The target was a Cupin 2 conserved barrel domain-containing protein: MLRADYVRLFTDGFGESRFEDLDIALSPVDLAPPAGPLNVAQFLPATQSFWVGVPAGWAGEVPHPSPQRQIFVVVQGEFEVTASDGAVRLVGPGGVLLMEDTWGIGHSTRLTGNGGGLIFAVALGDVQ

The starting design was a 64-residue minibinder: KPPSEMTNEENIAYIEELYPQLNEKNQQKSRELIQFYADKGLKDYARIARALPGMLYQDKYAVI

The predicted pose of the binder on its target:
Amino acid sequence: MLRADYVRLFTDGFGESRFEDLDIALSPVDLAPPAGPLNVAQFLPATQSFWVGVPAGWAGEVPHPSPQRQIFVVVQGEFEVTASDGAVRLVGPGGVLLMEDTWGIGHSTRLTGNGGGLIFAVALGDVQ
Amino acid sequence: KPPSEMTNEENIAYIEELYPQLNEKNQQKSRELIQFYADKGLKDYARIARALPGMLYQDKYAVI
């Protein structure tokens, strides 16, 4: 079964941000007959999409929570994301982050390497 | 110096300094956090205090 991997960042009850490695199963759908089926999963309802361009050497060293629930898809560059529990994820092109640490200590981020970064972002809105 | 290097008295004062500056959502989250620790019988004010600077940053600035 085809699966798509992503990383979730969330705030636990202690106010610490933490990572969770997750995936979603894709199921066959006839999207363009007579072509063969494609594999699809509905993911999360979304409110807005936007782009984030990141200059080379950029570092958000001050830990902070995400401003809203949002998805980041890395298009260019490799990002080092550090959760408040000390865990780290390195996310390069094709990587998907679900940012749900909307309160608490939050996370820090830096763009590694010598080039610029590019992220495609999708706001999800708040749910309790 | 970071909250982990401060006394409980210093961390309580730091929380009292930052809390009024937070927006309403983050004040509510701070009260829930304090209650969460109290419900578990924990007096770890350094960990509570660590959560406020980031939320204040969030209130003031765009974040990634």

The site combined target loop residues, including F14, V62 to P65 and T102 to I105, with strand residues such as E16 and V52. The binder's helix 2 lay against target F14 and W103, while helix 3 ran from target E16 across to P67. All structures and effects described here are a model's predictions, unverified by experiment.

The first mutant carried R47E and R50P in the binder's helix 3, where both arginines formed salt bridges with target E16. With these mutations, the binder was probably far weaker than the starting design. It had no reliable docked position, plausibly because glutamate repelled target E16 and proline disrupted the helix.

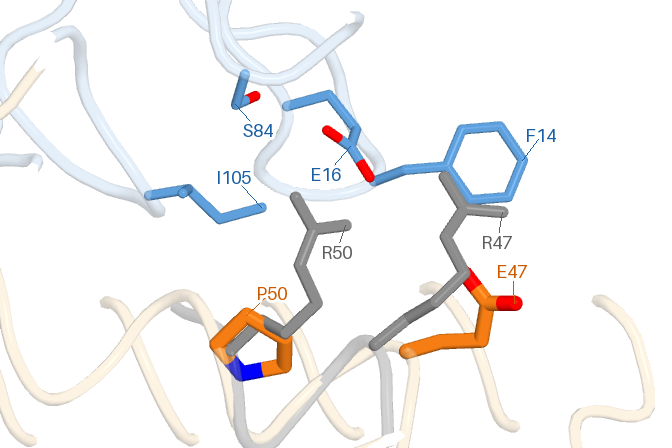
R47E and R50P overlaid on the earlier pose near target F14, E16 and I105, with old side chains gray, new ones orange and target residues blue. Dashes in these pictures mark polar contacts in a single prediction; only those that persist from model to model count as bonds in the text.

Y57I and Q58L replaced a tyrosine touching target V62 and H64 and a glutamine hydrogen-bonded to the target backbone at S66 and T102. When binding was modelled, the result was a large loss. The binder's placement became uncertain, perhaps because the aliphatic replacements offered neither a ring nor hydrogen bonds.

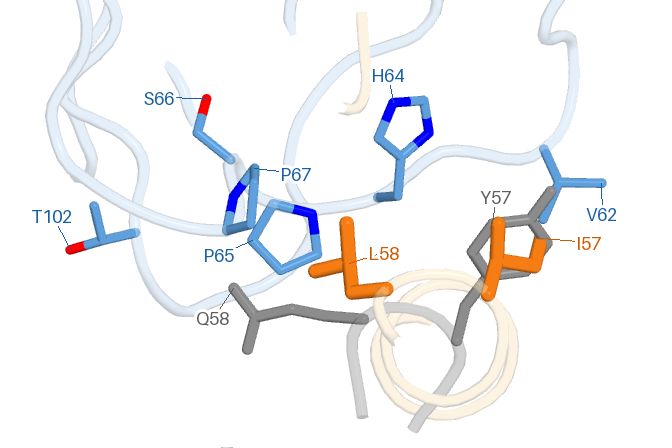
Y57I and Q58L beside target V62, H64, P65 and P67.

Next came Y37L, L42K and P53F. Binder Y37 rested on target F14, L42 grazed it, and P53 had no lasting contact. The mutations left the binder far weaker in the prediction. With no dependable complex to inspect, the cause remained unclear.

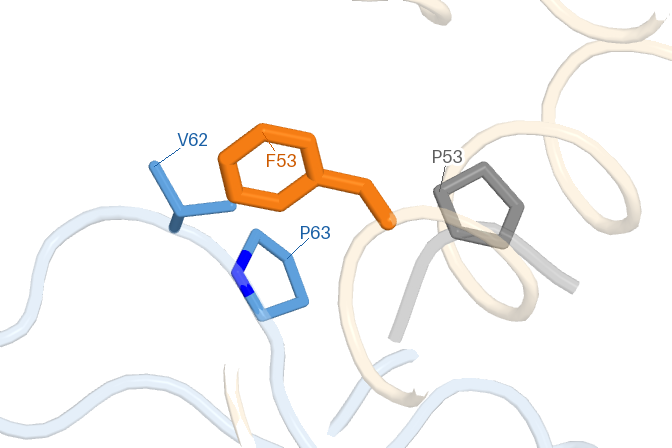
P53F near target V62 and P63.

R47A and R50M replaced the arginines paired with target E16, while V63L altered a tail residue that brushed target P67. This mutant seemed, in the model, to bind far less strongly than the starting design. No convincing arrangement emerged, suggesting that losing both salt bridges could be costly even without adding an acid or proline.

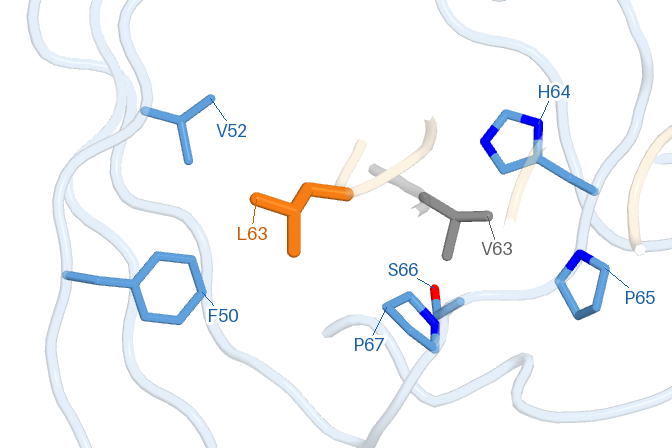
V63L near target V52, H64 and P67.

Consider L33H and I64W. Binder L33 lay against target F14 and W103, and the terminal I64 met target V52. Predicted affinity was greatly lowered, and the docking was uncertain. Histidine may have been too polar for the aromatic patch, or tryptophan too large for the tail's niche.

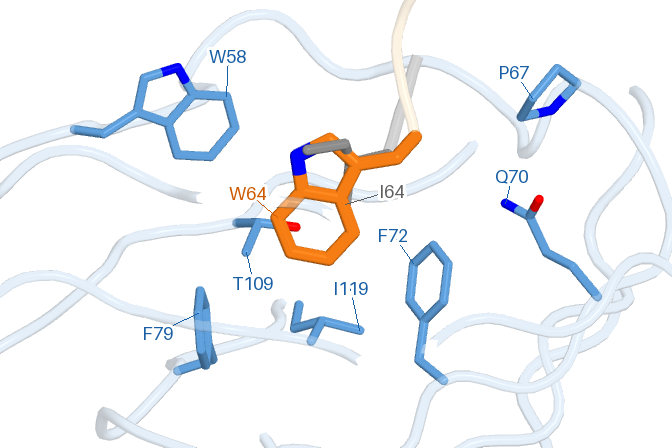
I64W among target W58, Q70, F72 and T109.

K25S, F36H and I64M changed residues that respectively skimmed target T102, covered target G13 and F14, and touched target V52. Carrying them, the binder was predicted to be much weaker. It could not be placed reliably, and poorer hydrophobic cover for target F14 was one possible reason.

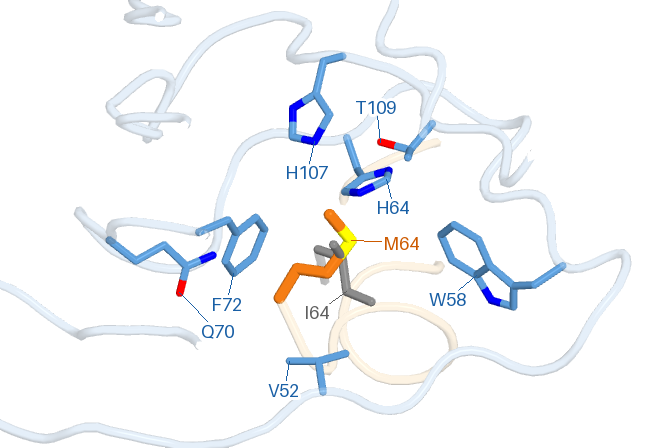
I64M near target V52, F72 and H107.

L33K, R50E and Y57F altered the leucine on target F14 and W103, an arginine paired with target E16, and the tyrosine on target V62 and H64. The computed result was a large loss of binding, with no trustworthy geometry. Burying a lysine or setting an acid beside target E16 seemed likelier causes than removing a hydroxyl.

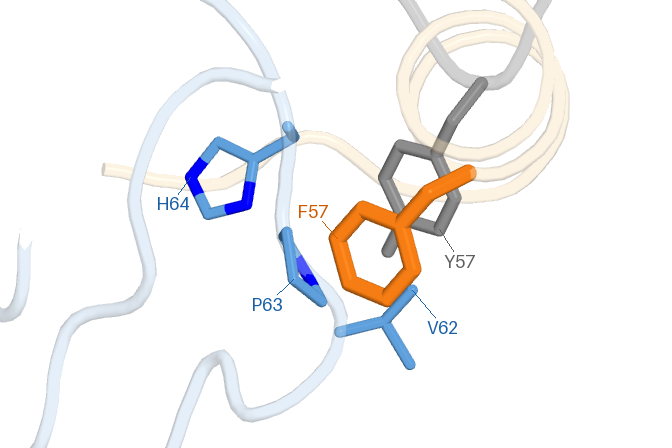
Y57F beside target V62, P63 and H64.

L42I, G54Y and V63Q all changed light contacts: binder L42 with target F14, G54 with the target loops around H64 and G104, and V63 with target P67. They left predicted binding far weaker and the complex unresolved. Glycine may have allowed a close approach that tyrosine blocked.

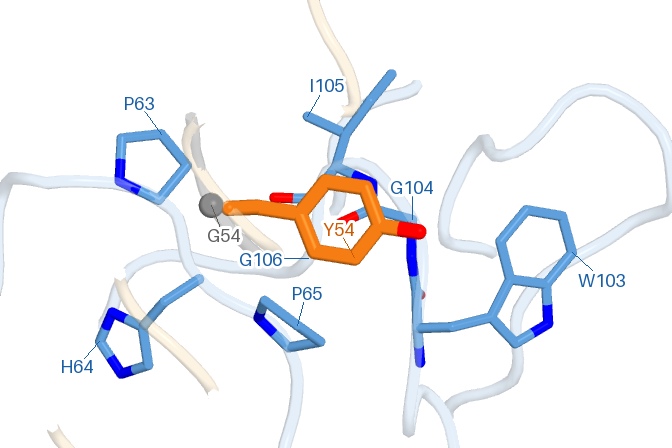
G54Y overlaid on the earlier pose near target H64, P65, G104 and I105.

E24P in helix 2 came with D59E and Y61N in helix 3, all at positions without steady target contact. This mutant appeared in the model to bind more strongly, and became the best design so far. The new residues also made no lasting contact, and binder Q58 lost its hydrogen bonds to the target backbone, so the contacts did not explain the gain.

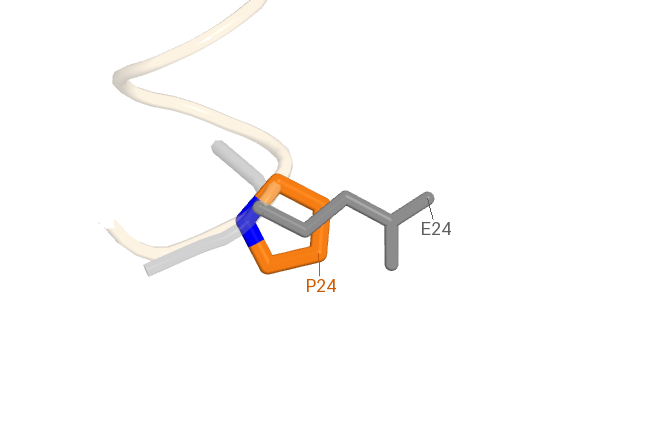
E24P, with no target residue close enough to draw.

On that background, take A51V and Y57S, replacing an alanine against target G104 and the tyrosine on target V62 and H64. Predicted affinity fell sharply. Valine reached target W103 and I105 as well as G104, but serine kept no steady contact, and binder V63 left target P67. The missing ring probably mattered, although valine may also have crowded the loop.

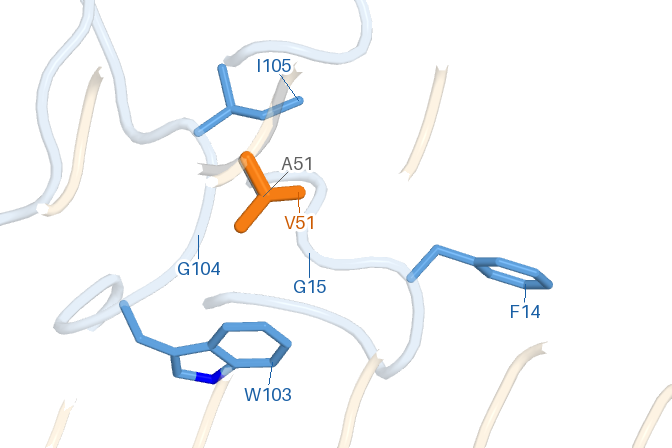
A51V beside target W103, G104 and I105.

N8D changed a helix 1 residue outside the interface, and R47K replaced an arginine engaging target F14 and E16. Carrying both, the binder was predicted to be stronger, and they were kept. Neither new residue held a target contact, but the backbone of binder I64 gained a hydrogen bond to target T109. That distant change may have helped, and binder R47 appeared dispensable while R50 remained.

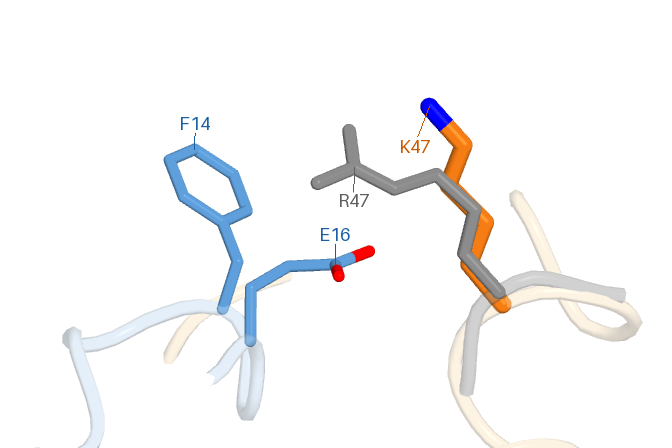
R47K near target F14 and E16.

Y37L removed a ring from target F14, while K60E and N61Y changed helix 3 residues with no steady partner. Binding was computed again, and the result was a large loss against the best design so far. No clear binding mode emerged, so the lost ring, reversed charge and restored tyrosine all remained suspects.

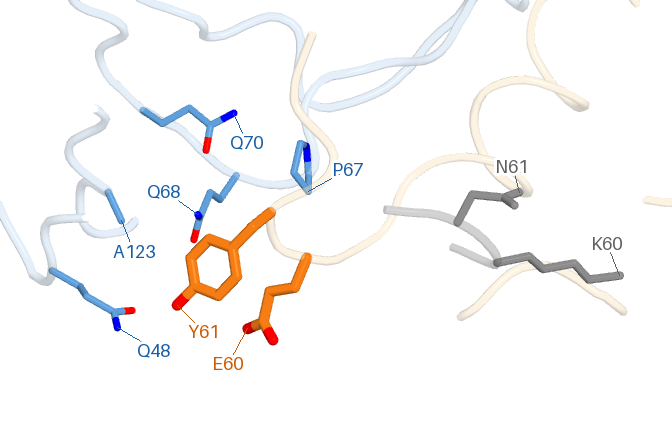
K60E and N61Y overlaid on the earlier pose near target P67, Q68 and Q70.

K29R changed a lysine lying on target W103, and G54Q replaced the glycine skimming target P63 to P65 and I105. The pair left the binder far weaker in the model, without a credible placement. As with G54Y, crowding at binder position 54 was a likely reason, though neither substitution was tested alone.

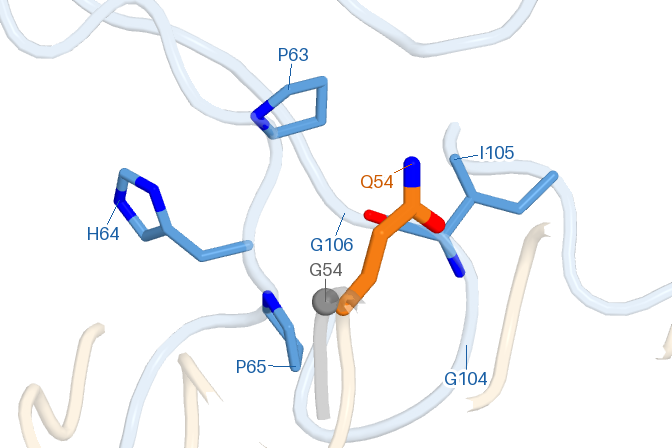
G54Q overlaid on the earlier pose near target P63, H64, P65 and I105.

The next mutant combined K40E, at a residue touching target F14, with K47R and P53F, at positions then lacking steady contact. It seemed from the prediction to bind more strongly, and all three mutations were carried forward. Binder E40 stayed on target F14, F53 grazed target V62, and R47 met target F14 and I105 while taking over the salt bridge to target E16 from binder R50. Binder Y37 gained a hydrogen bond to the backbone of target F14, and binder L42 settled against that residue. A closer fit there may have outweighed contacts lost by the tail.

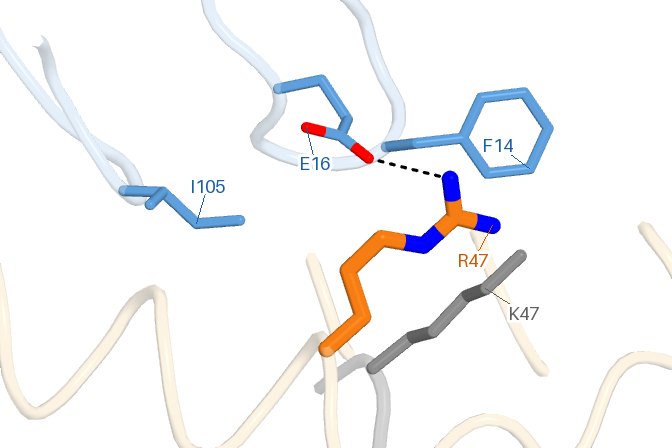
K47R beside target F14, E16 and I105.

Now consider Y37L and E40K, both at positions on target F14, with N61H, at a position without steady contact. Predicted affinity was neither clearly raised nor lowered, and the best design so far stood. Leucine and lysine both still touched target F14, although the tyrosine's hydrogen bond and the binder L42 contact disappeared. Hydrophobic contact at position 37 apparently sufficed here, a caution against blaming Y37L alone for earlier losses.

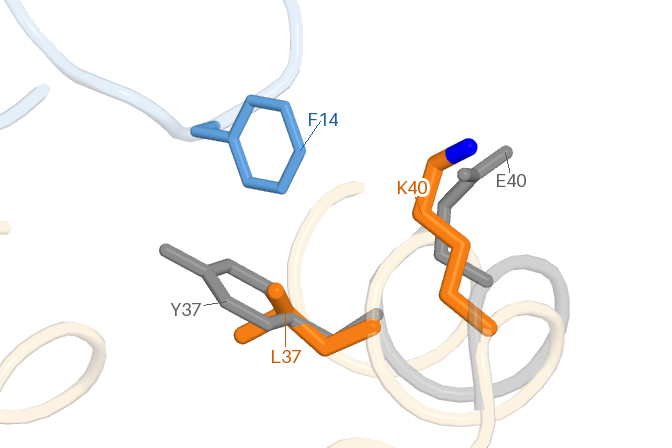
Y37L and E40K beside target F14.

L33V shortened the leucine on target F14 and W103, and Y37W enlarged the ring on target F14. Carrying these, the binder was predicted to be weaker. Both positions kept their partners, but binder K25 lost a hydrogen bond to the backbone of target T102. The altered shapes may have shifted helix 2.

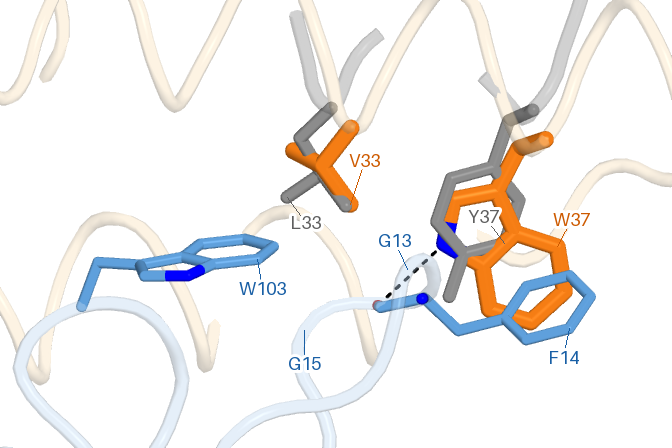
L33V and Y37W near target G13, F14 and W103.

The best design overall carried N8D, E24P, K40E, P53F, D59E and Y61N, and was predicted to bind far better than the start: KPPSEMTDEENIAYIEELYPQLNPKNQQKSRELIQFYADEGLKDYARIARALFGMLYQEKNAVI

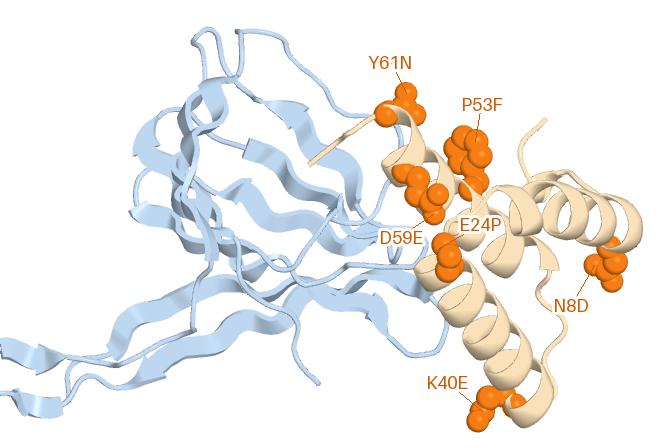
The final complex, with the target pale blue, the binder pale orange and side chains differing from the start as orange spheres.

The predictions favored a binder that surrounded target F14 and W103 with hydrophobic side chains: L33, F36, L42, M55 and tyrosine or, in one background, leucine at 37. They favored an arginine at binder position 47 or 50 to pair with target E16. Along helix 3, they favored small residues at 51 and 54 against the target loops, a ring at 57 on target V62 and H64, and glutamine at 58 on target P65 and P67, with the tail's I64 reaching target V52 and F72.

The changes to avoid appeared to be polar residues at binder positions 33 and 36, bulk at 54, and loss of the ring at 57 or of both arginines. Because every mutant combined mutations, each of these preferences remained an inference.